# Reading an antibody interface with a YlxR domain-containing protein

The target is a YlxR domain-containing protein from Nocardiaceae: MAAVEWTQAQHEPPVSTRSVRVEVPPSGPVRTCVGCRKRELAADLLRVVAHSSDEGGVAIVPDPRHRLPGRGAWLHPVQACLSTAERRRAFGRALRVSGKLDISALEHYIENRHEHS

The starting antibody Fv, numbered sequentially along each chain (H: marks heavy, L: light, and target residues carry no prefix), is: VH: EVQLVQSGAEVKKPGSSVKVSCKASGGSFIFGGYSWVRQAPGQGLEWMGGIIPLLEITNYAQKFQGRVTITADESTSTAYMELSSLRSEDTAVYYCARANSFSGFTILSWGQGTLVTVSS VL: NFMLTQPHSVSESPGKTVTISCTRSSGSIRDGGVYWYQQRPGSAPTTVIYRGSNRPSGVPDRFSGSIDSSSNSASLTISGLKTEDEADYYCQSFDRKKLVVVFGGGTKLTVL

Predicted complex (target, then binder):
């Protein structure tokens, strides 16, 4: 989708049917974080996918370069959203998987981001 | 199961570097995690570091930070470990080891080992 | 990082049972999983137990692993000892927060 560069306008004109809001248009798709449920540019979220674990369960793994095939879910790469998604069992629902879900790789990815940022 | 074949033994002088390769076959390279573990003569196993290529995670044991570089080449299904500023106490067998899931650290495959001898 | 402590050596007669302990110094033994490796002289290690109590395909069921949270330790138990079980045995865990692997010091098993 073509992006249109805009400057934020915050007024609602009394005469116009629609206010002109000058925004920087999103430069890419918009997705919903499965933790907090807020909508963001996909570039600002971490894609996660389900992967069959050697341990007989399902692992939820980060896909930071969008390389992994299959259904994805999107998450703010912060502990708060990870914890909320886990508590609400959002990964199983969003990725259409069942059983024990291993989030250890996702936890480590998020922890390493904080250590390096 | 995944087979790991390492490069051959090397004799090195102090102060030089060595780069050991570990080629994986019989499974998908990108779905693995790869560790490098060394064993000095008569000693135990010592983890040096590892890489999870798909997740863009590389970590090193603090002892080796600054001297070891671990990389992966997806196109050749090969992991590498390079150790610089070699000393005689770096004489060891160097193993690569693969976790079968990039989401965990269950090592189920070991390479045959590569003897690196550091002597003047 | 935490340490994993193993006895330096154990010995036992063929047909008997031996238990090798692995005690974690800080944090819970359950946090990073416990893995056991067998290394015969002159050979690469092989995995005999993963994630506390699971055996890879091909490992005899006389090898078993257990976790004791109260002592913060894991155990490898080998029943029906055979002379080919004579080897070094290493436990290993993982620090999930730091993404580092920790090995125990190893235990030499002698079958007399």

Every structure and every effect on binding described here comes from computation rather than experiment.

## CDR-H3 and the acidic loop

The first variant combines H:G104T and H:T106N in CDR-H3, and predicted affinity increases greatly. H:Gly104 has no steady partner, whereas the threonine that replaces it grazes the target's helical His108. H:Asn106, like the threonine before it, only brushes Glu55.

The larger change lies elsewhere. The binder shifts, so that in CDR-H2 H:Ile57 rests against Asn112 and H:Asn59 hydrogen bonds to His108 and Asn112. This new hold on the helix may explain the gain, though neither substitution can be credited alone. Both are carried forward into the reference, the best design so far, against which each new variant is compared.

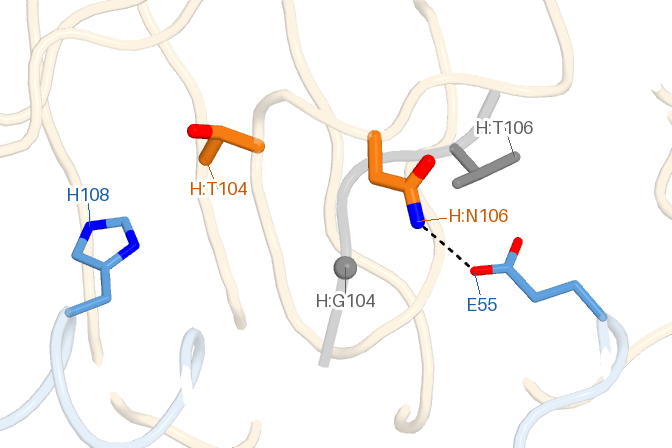
H:G104T and H:T106N are shown with Glu55 and His108, with old side chains in gray, new ones in orange and target residues in blue. The close-ups each come from a single predicted structure, whose polar contacts are dashed; the discussion ignores those that don't recur across predictions.

Pairing H:N100D in CDR-H3 with L:R96S in CDR-L3 is computed to be unfavorable. H:Asn100 hydrogen bonds to Glu55. The aspartate instead lies against Ser53 and Asp54 and bonds to the Asp54 backbone, which brings like charges close together. Meanwhile, serine gives up the salt bridge from L:Arg96 to Glu107 and only skims Glu111. Either the repulsion or the lost bridge could outweigh the gains nearby, which include a salt bridge from H:Arg98 to Asp54.

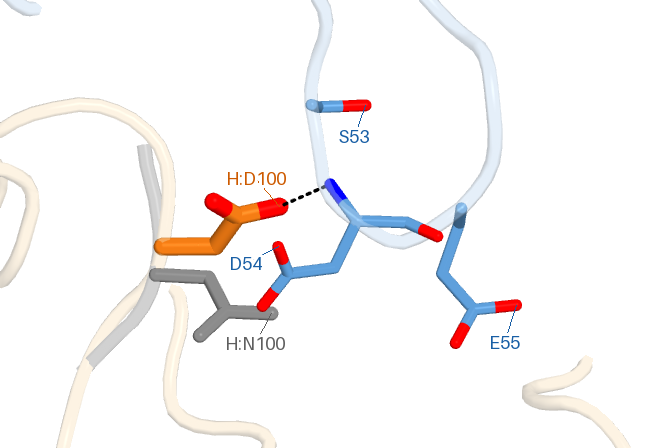
H:N100D is shown beside Ser53, Asp54 and Glu55.

## Hydrophobic residues of the heavy-chain loops

Together, H:L54Y in CDR-H2 and H:F105I in CDR-H3 are predicted to be neutral. H:Leu54 sits against Arg67 and Leu68 in a target loop. Tyrosine keeps these partners and reaches further, hydrogen bonding to Asp63, to the backbone of Arg67 and, through its own backbone, to Arg65. However, H:Glu56 loses its salt bridge to Arg65 as framework residue H:Glu74 forms one, and H:Ile105 lacks the phenylalanine's faint contact with Ser104 and His108. Gains and losses may cancel, and the reference is unchanged.

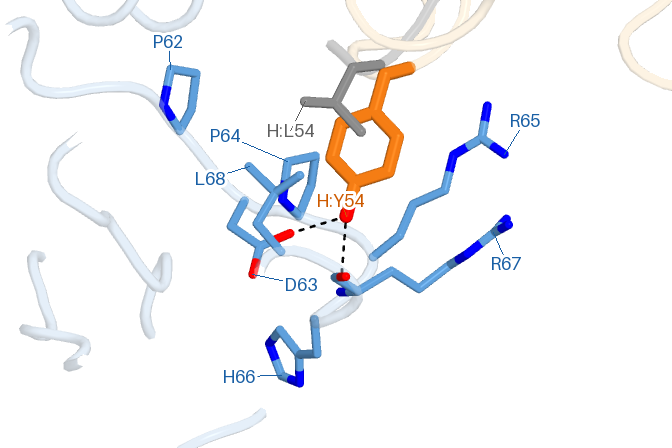
H:L54Y is shown with the target stretch from Pro62 to Leu68.

With H:L54V and H:F102L, the design comes out far behind in the prediction. Valine still meets Arg67 and Leu68. In CDR-H3, H:Phe102 spans the strand residues His51 and Val61, while leucine reaches only His51. The binder also moves, gaining some CDR-H2 packing around Pro62 but losing the hydrogen bond from H:Asn59 to His108 and the contact of H:Phe31 with His51. A broad aromatic ring may seat the binder on these strands better than leucine does, although the valine could share the blame.

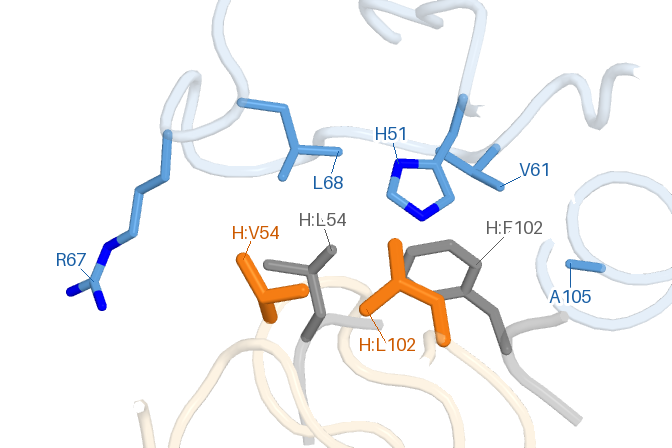
H:L54V and H:F102L are shown with His51, Val61, Arg67, Leu68 and Ala105.

The combination of H:L55V and H:N100R is predicted to be strongly deleterious. In the reference, H:Leu55 leans on Pro62 and H:Asn100 bonds to Glu55. Arginine might seem a natural partner for an acidic loop, but this variant cannot be placed reliably on the target, so there are no new contacts to explain the result.

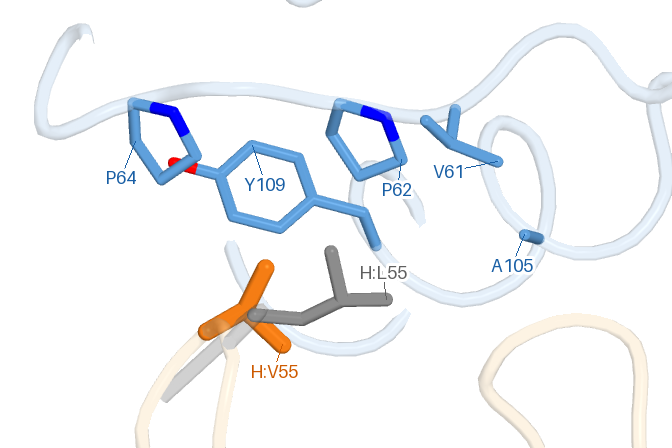
H:L55V is shown with Val61, Pro62, Pro64, Ala105 and Tyr109.

## CDR-L3, CDR-H2 and the target helix

On its own, L:L99F in CDR-L3 is predicted to make the design bind much more weakly. L:Leu99 lies against His108, Glu111 and Asn112. Phenylalanine keeps these neighbors and extends to Glu115 and His116, but across the interface H:Asn100 loses its hydrogen bond to Glu55. The added surface is polar and may offer little to a hydrophobic ring, whose bulk could also disturb the fit elsewhere.

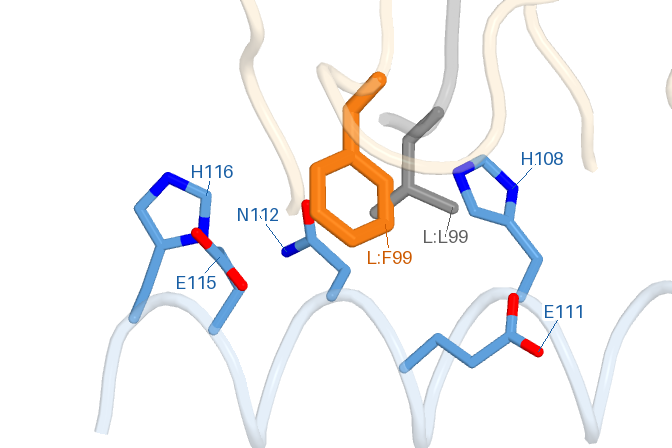
L:L99F is shown with His108, Glu111, Asn112, Glu115 and His116.

H:L55I leaves predicted affinity essentially unchanged. Isoleucine rests on Pro62 just as leucine does. The side chains are equal in size and similarly hydrophobic, which suggests that this contact tolerates a change in branching. The reference keeps its leucine.

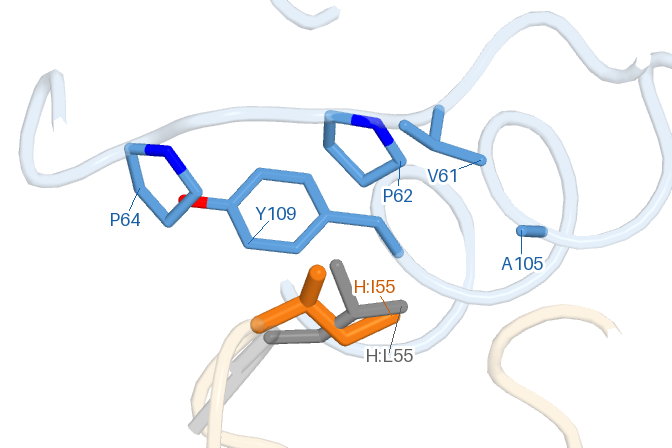
H:L55I is shown with Val61, Pro62, Pro64, Ala105 and Tyr109.

When H:E56D in CDR-H2 is joined with L:L99Q, predicted affinity decreases sharply. The shorter acid preserves both the packing and the salt bridge with Arg65. Glutamine, however, retains only Asn112 from the leucine's partners. Despite some new contacts elsewhere, His108 also loses its packing with H:Ile57 and its hydrogen bond with H:Asn59. A looser hold on this histidine is a plausible cause, and either substitution could contribute to it.

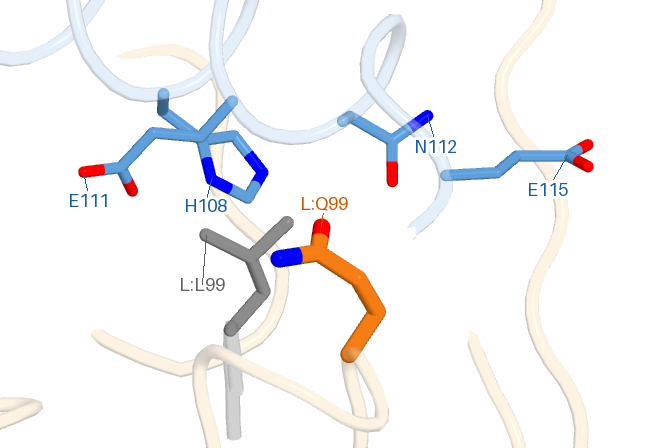
L:L99Q is shown with His108, Glu111, Asn112 and Glu115.

A variant carrying L:K97G and L:L99I, both in CDR-L3, is computed to be highly unfavorable. In the reference, L:Lys97 only brushes Glu111 and Glu115, while L:Leu99 sits against the helix. Glycine can loosen a loop, and isoleucine branches closer to the backbone than leucine. With no trustworthy model of this complex, though, these remain only possible explanations.

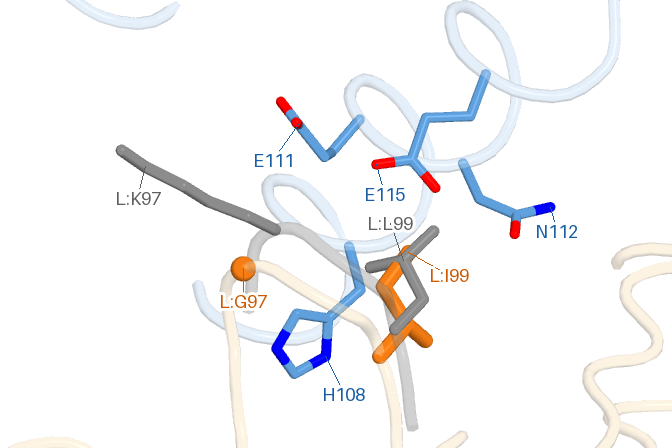
L:K97G and L:L99I are shown with His108, Glu111, Asn112 and Glu115.

The CDR-H2 substitution H:N59D comes out behind in the prediction. Both asparagine and aspartate hydrogen bond to His108 and Asn112, so the contacts do not explain the difference. One possibility is that a charged carboxylate pays more than a neutral amide to shed its water at the interface.

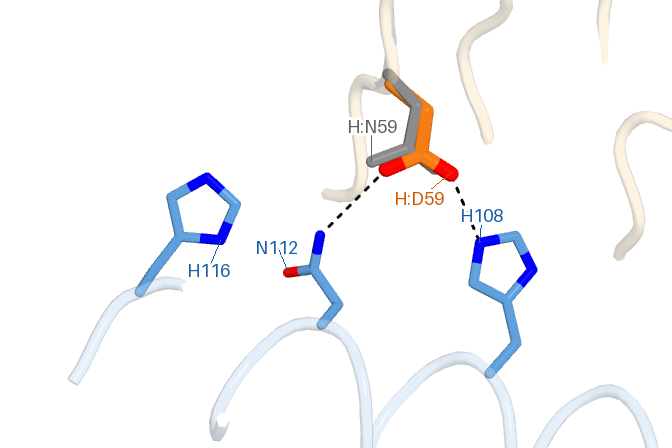
H:N59D is shown with His108, Asn112 and His116.

Combining H:E56A with L:L99I gives a design predicted to bind far more weakly. Alanine cannot form the salt bridge that H:Glu56 makes with Arg65, and isoleucine reshapes the side chain facing His108. No dependable binding arrangement emerges. Both variants containing L:L99I share this fate, which casts suspicion on it, but each also carries another substitution.

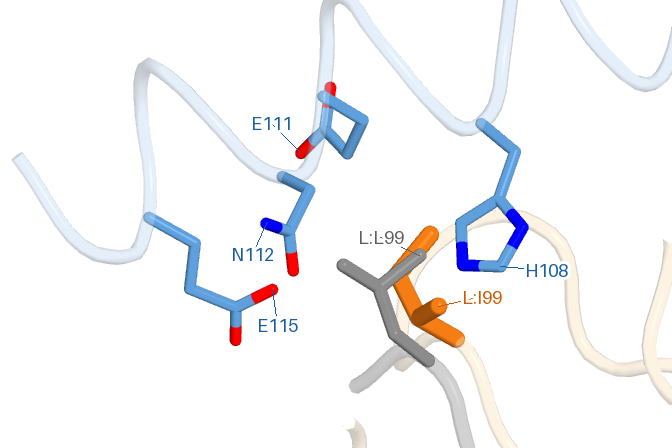
L:L99I is shown with His108, Glu111, Asn112 and Glu115.

## Around Ser53, Asp54 and Glu55

H:S101D in CDR-H3 is predicted to be beneficial. The serine makes only glancing contact with Ser53, Asp102 and Ala105. Aspartate hydrogen bonds to His51, Ser53 and the backbone of Asp54, and it lies against Asp54 as well. A carboxylate is a good hydrogen bond acceptor, and these well-placed donors appear to outweigh the nearby like charge.

The binder shifts too. H:Phe31 leaves His51 and Leu68, H:Ile57 trades Asn112 for Pro62, H:Leu55 gains Val61 and H:Glu56 gains Pro64. H:S101D joins H:G104T and H:T106N in the new reference.

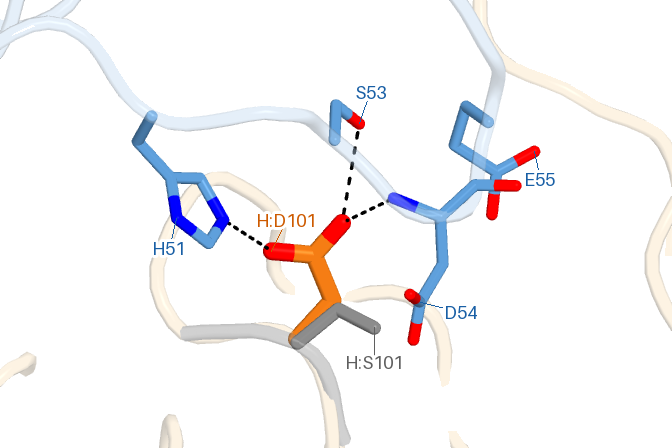
H:S101D is shown with His51, Ser53, Asp54 and Glu55, with the old binder laid onto the new pose.

With L:G32K in CDR-L1, predicted affinity decreases steeply. The glycine just grazes Glu55, and lysine only skims Asp54 and Glu55, forming no salt bridge despite its complementary charge. At the same time, H:Asp101 loses its hydrogen bonds to His51, Ser53 and the Asp54 backbone. The long side chain seems to unsettle that network while adding little of its own.

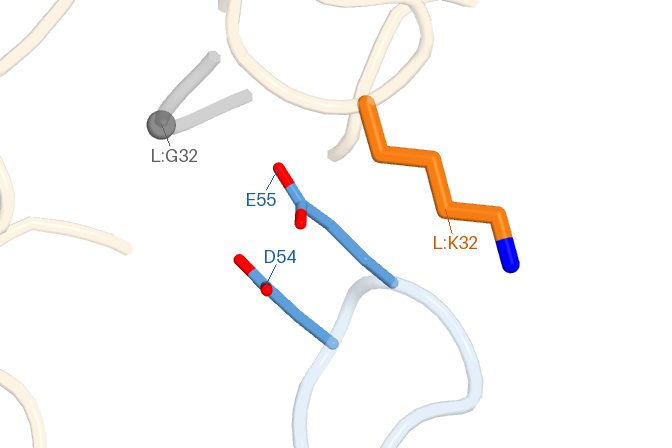
L:G32K is shown with Asp54 and Glu55, with the old binder laid onto the new pose.

Back in CDR-H3, H:N106D is computed to be very unfavorable. In the current reference, H:Asn106 hydrogen bonds to Glu55. Aspartate lacks the amide's donor group and carries the same charge as Glu55, which probably explains why it finds no lasting contact. H:Asp101 also loses its bonds to Ser53 and the Asp54 backbone, and a new salt bridge from L:Arg51 to Asp54 apparently cannot compensate.

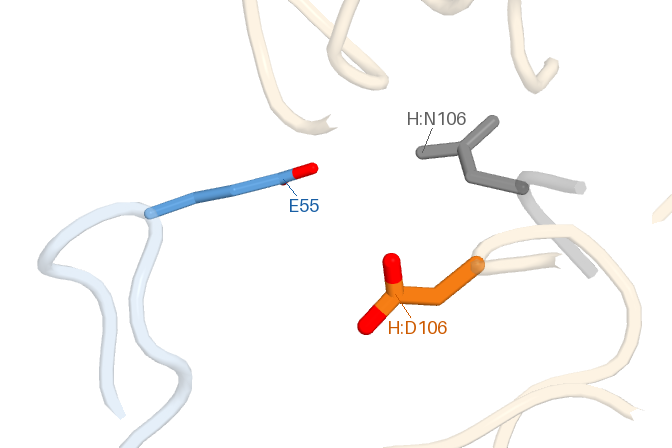
H:N106D is shown with Glu55.

## The Arg67 and Glu55 loops

The variant with H:L54F in CDR-H2 falls far behind in the prediction. Phenylalanine keeps the leucine's contacts with Arg67 and Leu68 and adds Arg65. Around it, H:Glu74 switches its salt bridge from Arg67 to Arg65, the H:Pro53 backbone bonds to Arg65, and H:Ile57 comes away from Pro62.

That rearrangement may be costly, but ring size alone is an incomplete explanation, since the H:L54Y variant is predicted to be neutral. Tyrosine's hydrogen bonds could make the difference, although that variant also has a second substitution and an earlier reference.

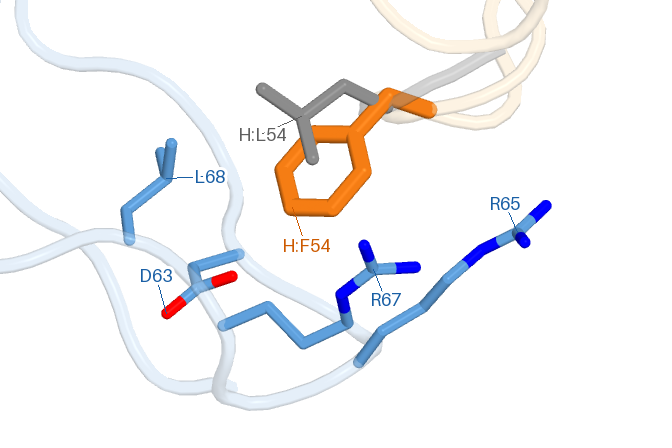
H:L54F is shown with Asp63, Arg65, Arg67 and Leu68.

H:N106Y is predicted to be strongly deleterious. Tyrosine lies against Glu55 without reproducing the asparagine's hydrogen bond, and L:Tyr35 loses its own packing against that glutamate. New salt bridges form from L:Arg51 to Asp54 and from L:Arg96 to Glu55, but they do not appear to make up the loss. Taken with the aspartate result, this suggests that the position suits a compact, neutral hydrogen bond donor.

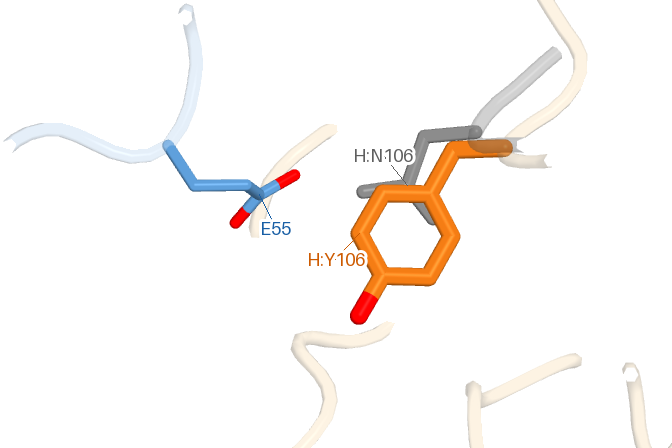
H:N106Y is shown with Glu55.

## The interface as a whole

The best design in the series carries H:S101D, H:G104T and H:T106N, and it is predicted to bind far more tightly than the start, with a confidently modelled interface.

Its sequence is: VH: EVQLVQSGAEVKKPGSSVKVSCKASGGSFIFGGYSWVRQAPGQGLEWMGGIIPLLEITNYAQKFQGRVTITADESTSTAYMELSSLRSEDTAVYYCARANDFSTFNILSWGQGTLVTVSS VL: NFMLTQPHSVSESPGKTVTISCTRSSGSIRDGGVYWYQQRPGSAPTTVIYRGSNRPSGVPDRFSGSIDSSSNSASLTISGLKTEDEADYYCQSFDRKKLVVVFGGGTKLTVL

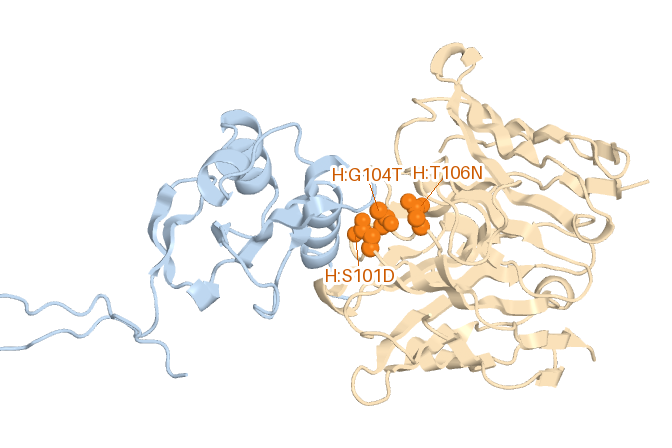
The whole final complex is shown with the target in pale blue, the binder in pale orange and the side chains that differ from the start as orange spheres.

From His51 to Glu55, the predictions favor well-placed hydrogen bonds over simple charge matching. H:Asp101 engages His51, Ser53 and the Asp54 backbone, H:Asn106 and L:Tyr35 bond to Glu55, and L:Arg51 lies along Asp54 and Glu55. Nearby, the aromatic H:Phe102 covers His51 and Leu68. H:Thr104 belongs to the favored combination, though its separate contribution is unknown.

From Val61 to Leu68, they favor aliphatic packing flanked by acids. H:Leu54 meets Arg67 and Leu68, and H:Leu55 meets Val61 and Pro62, with isoleucine a tolerated alternative to H:Leu55 in the earlier reference. H:Glu56 pairs with Arg65, and H:Glu74 with Arg67.

On the helix, the preferred design surrounds His108 with uncharged residues: H:Ile57, H:Asn59, L:Leu99 and the backbone of H:Thr58. Just beside the helix, L:Arg96 supplies a positive charge for Asp102.

The predictions argue against aspartate or tyrosine in place of H:Asn106, lysine in place of L:Gly32, aspartate in place of H:Asn59, and phenylalanine in place of H:Leu54 or L:Leu99. Less certainly, because the evidence comes from paired substitutions, they discourage other replacements of L:Leu99 and changes to H:Glu56, H:Asn100 and H:Phe102. Overall, they favor side chains that fit their own site while leaving the hydrogen bonds to the acidic loop and the packing around His108 intact.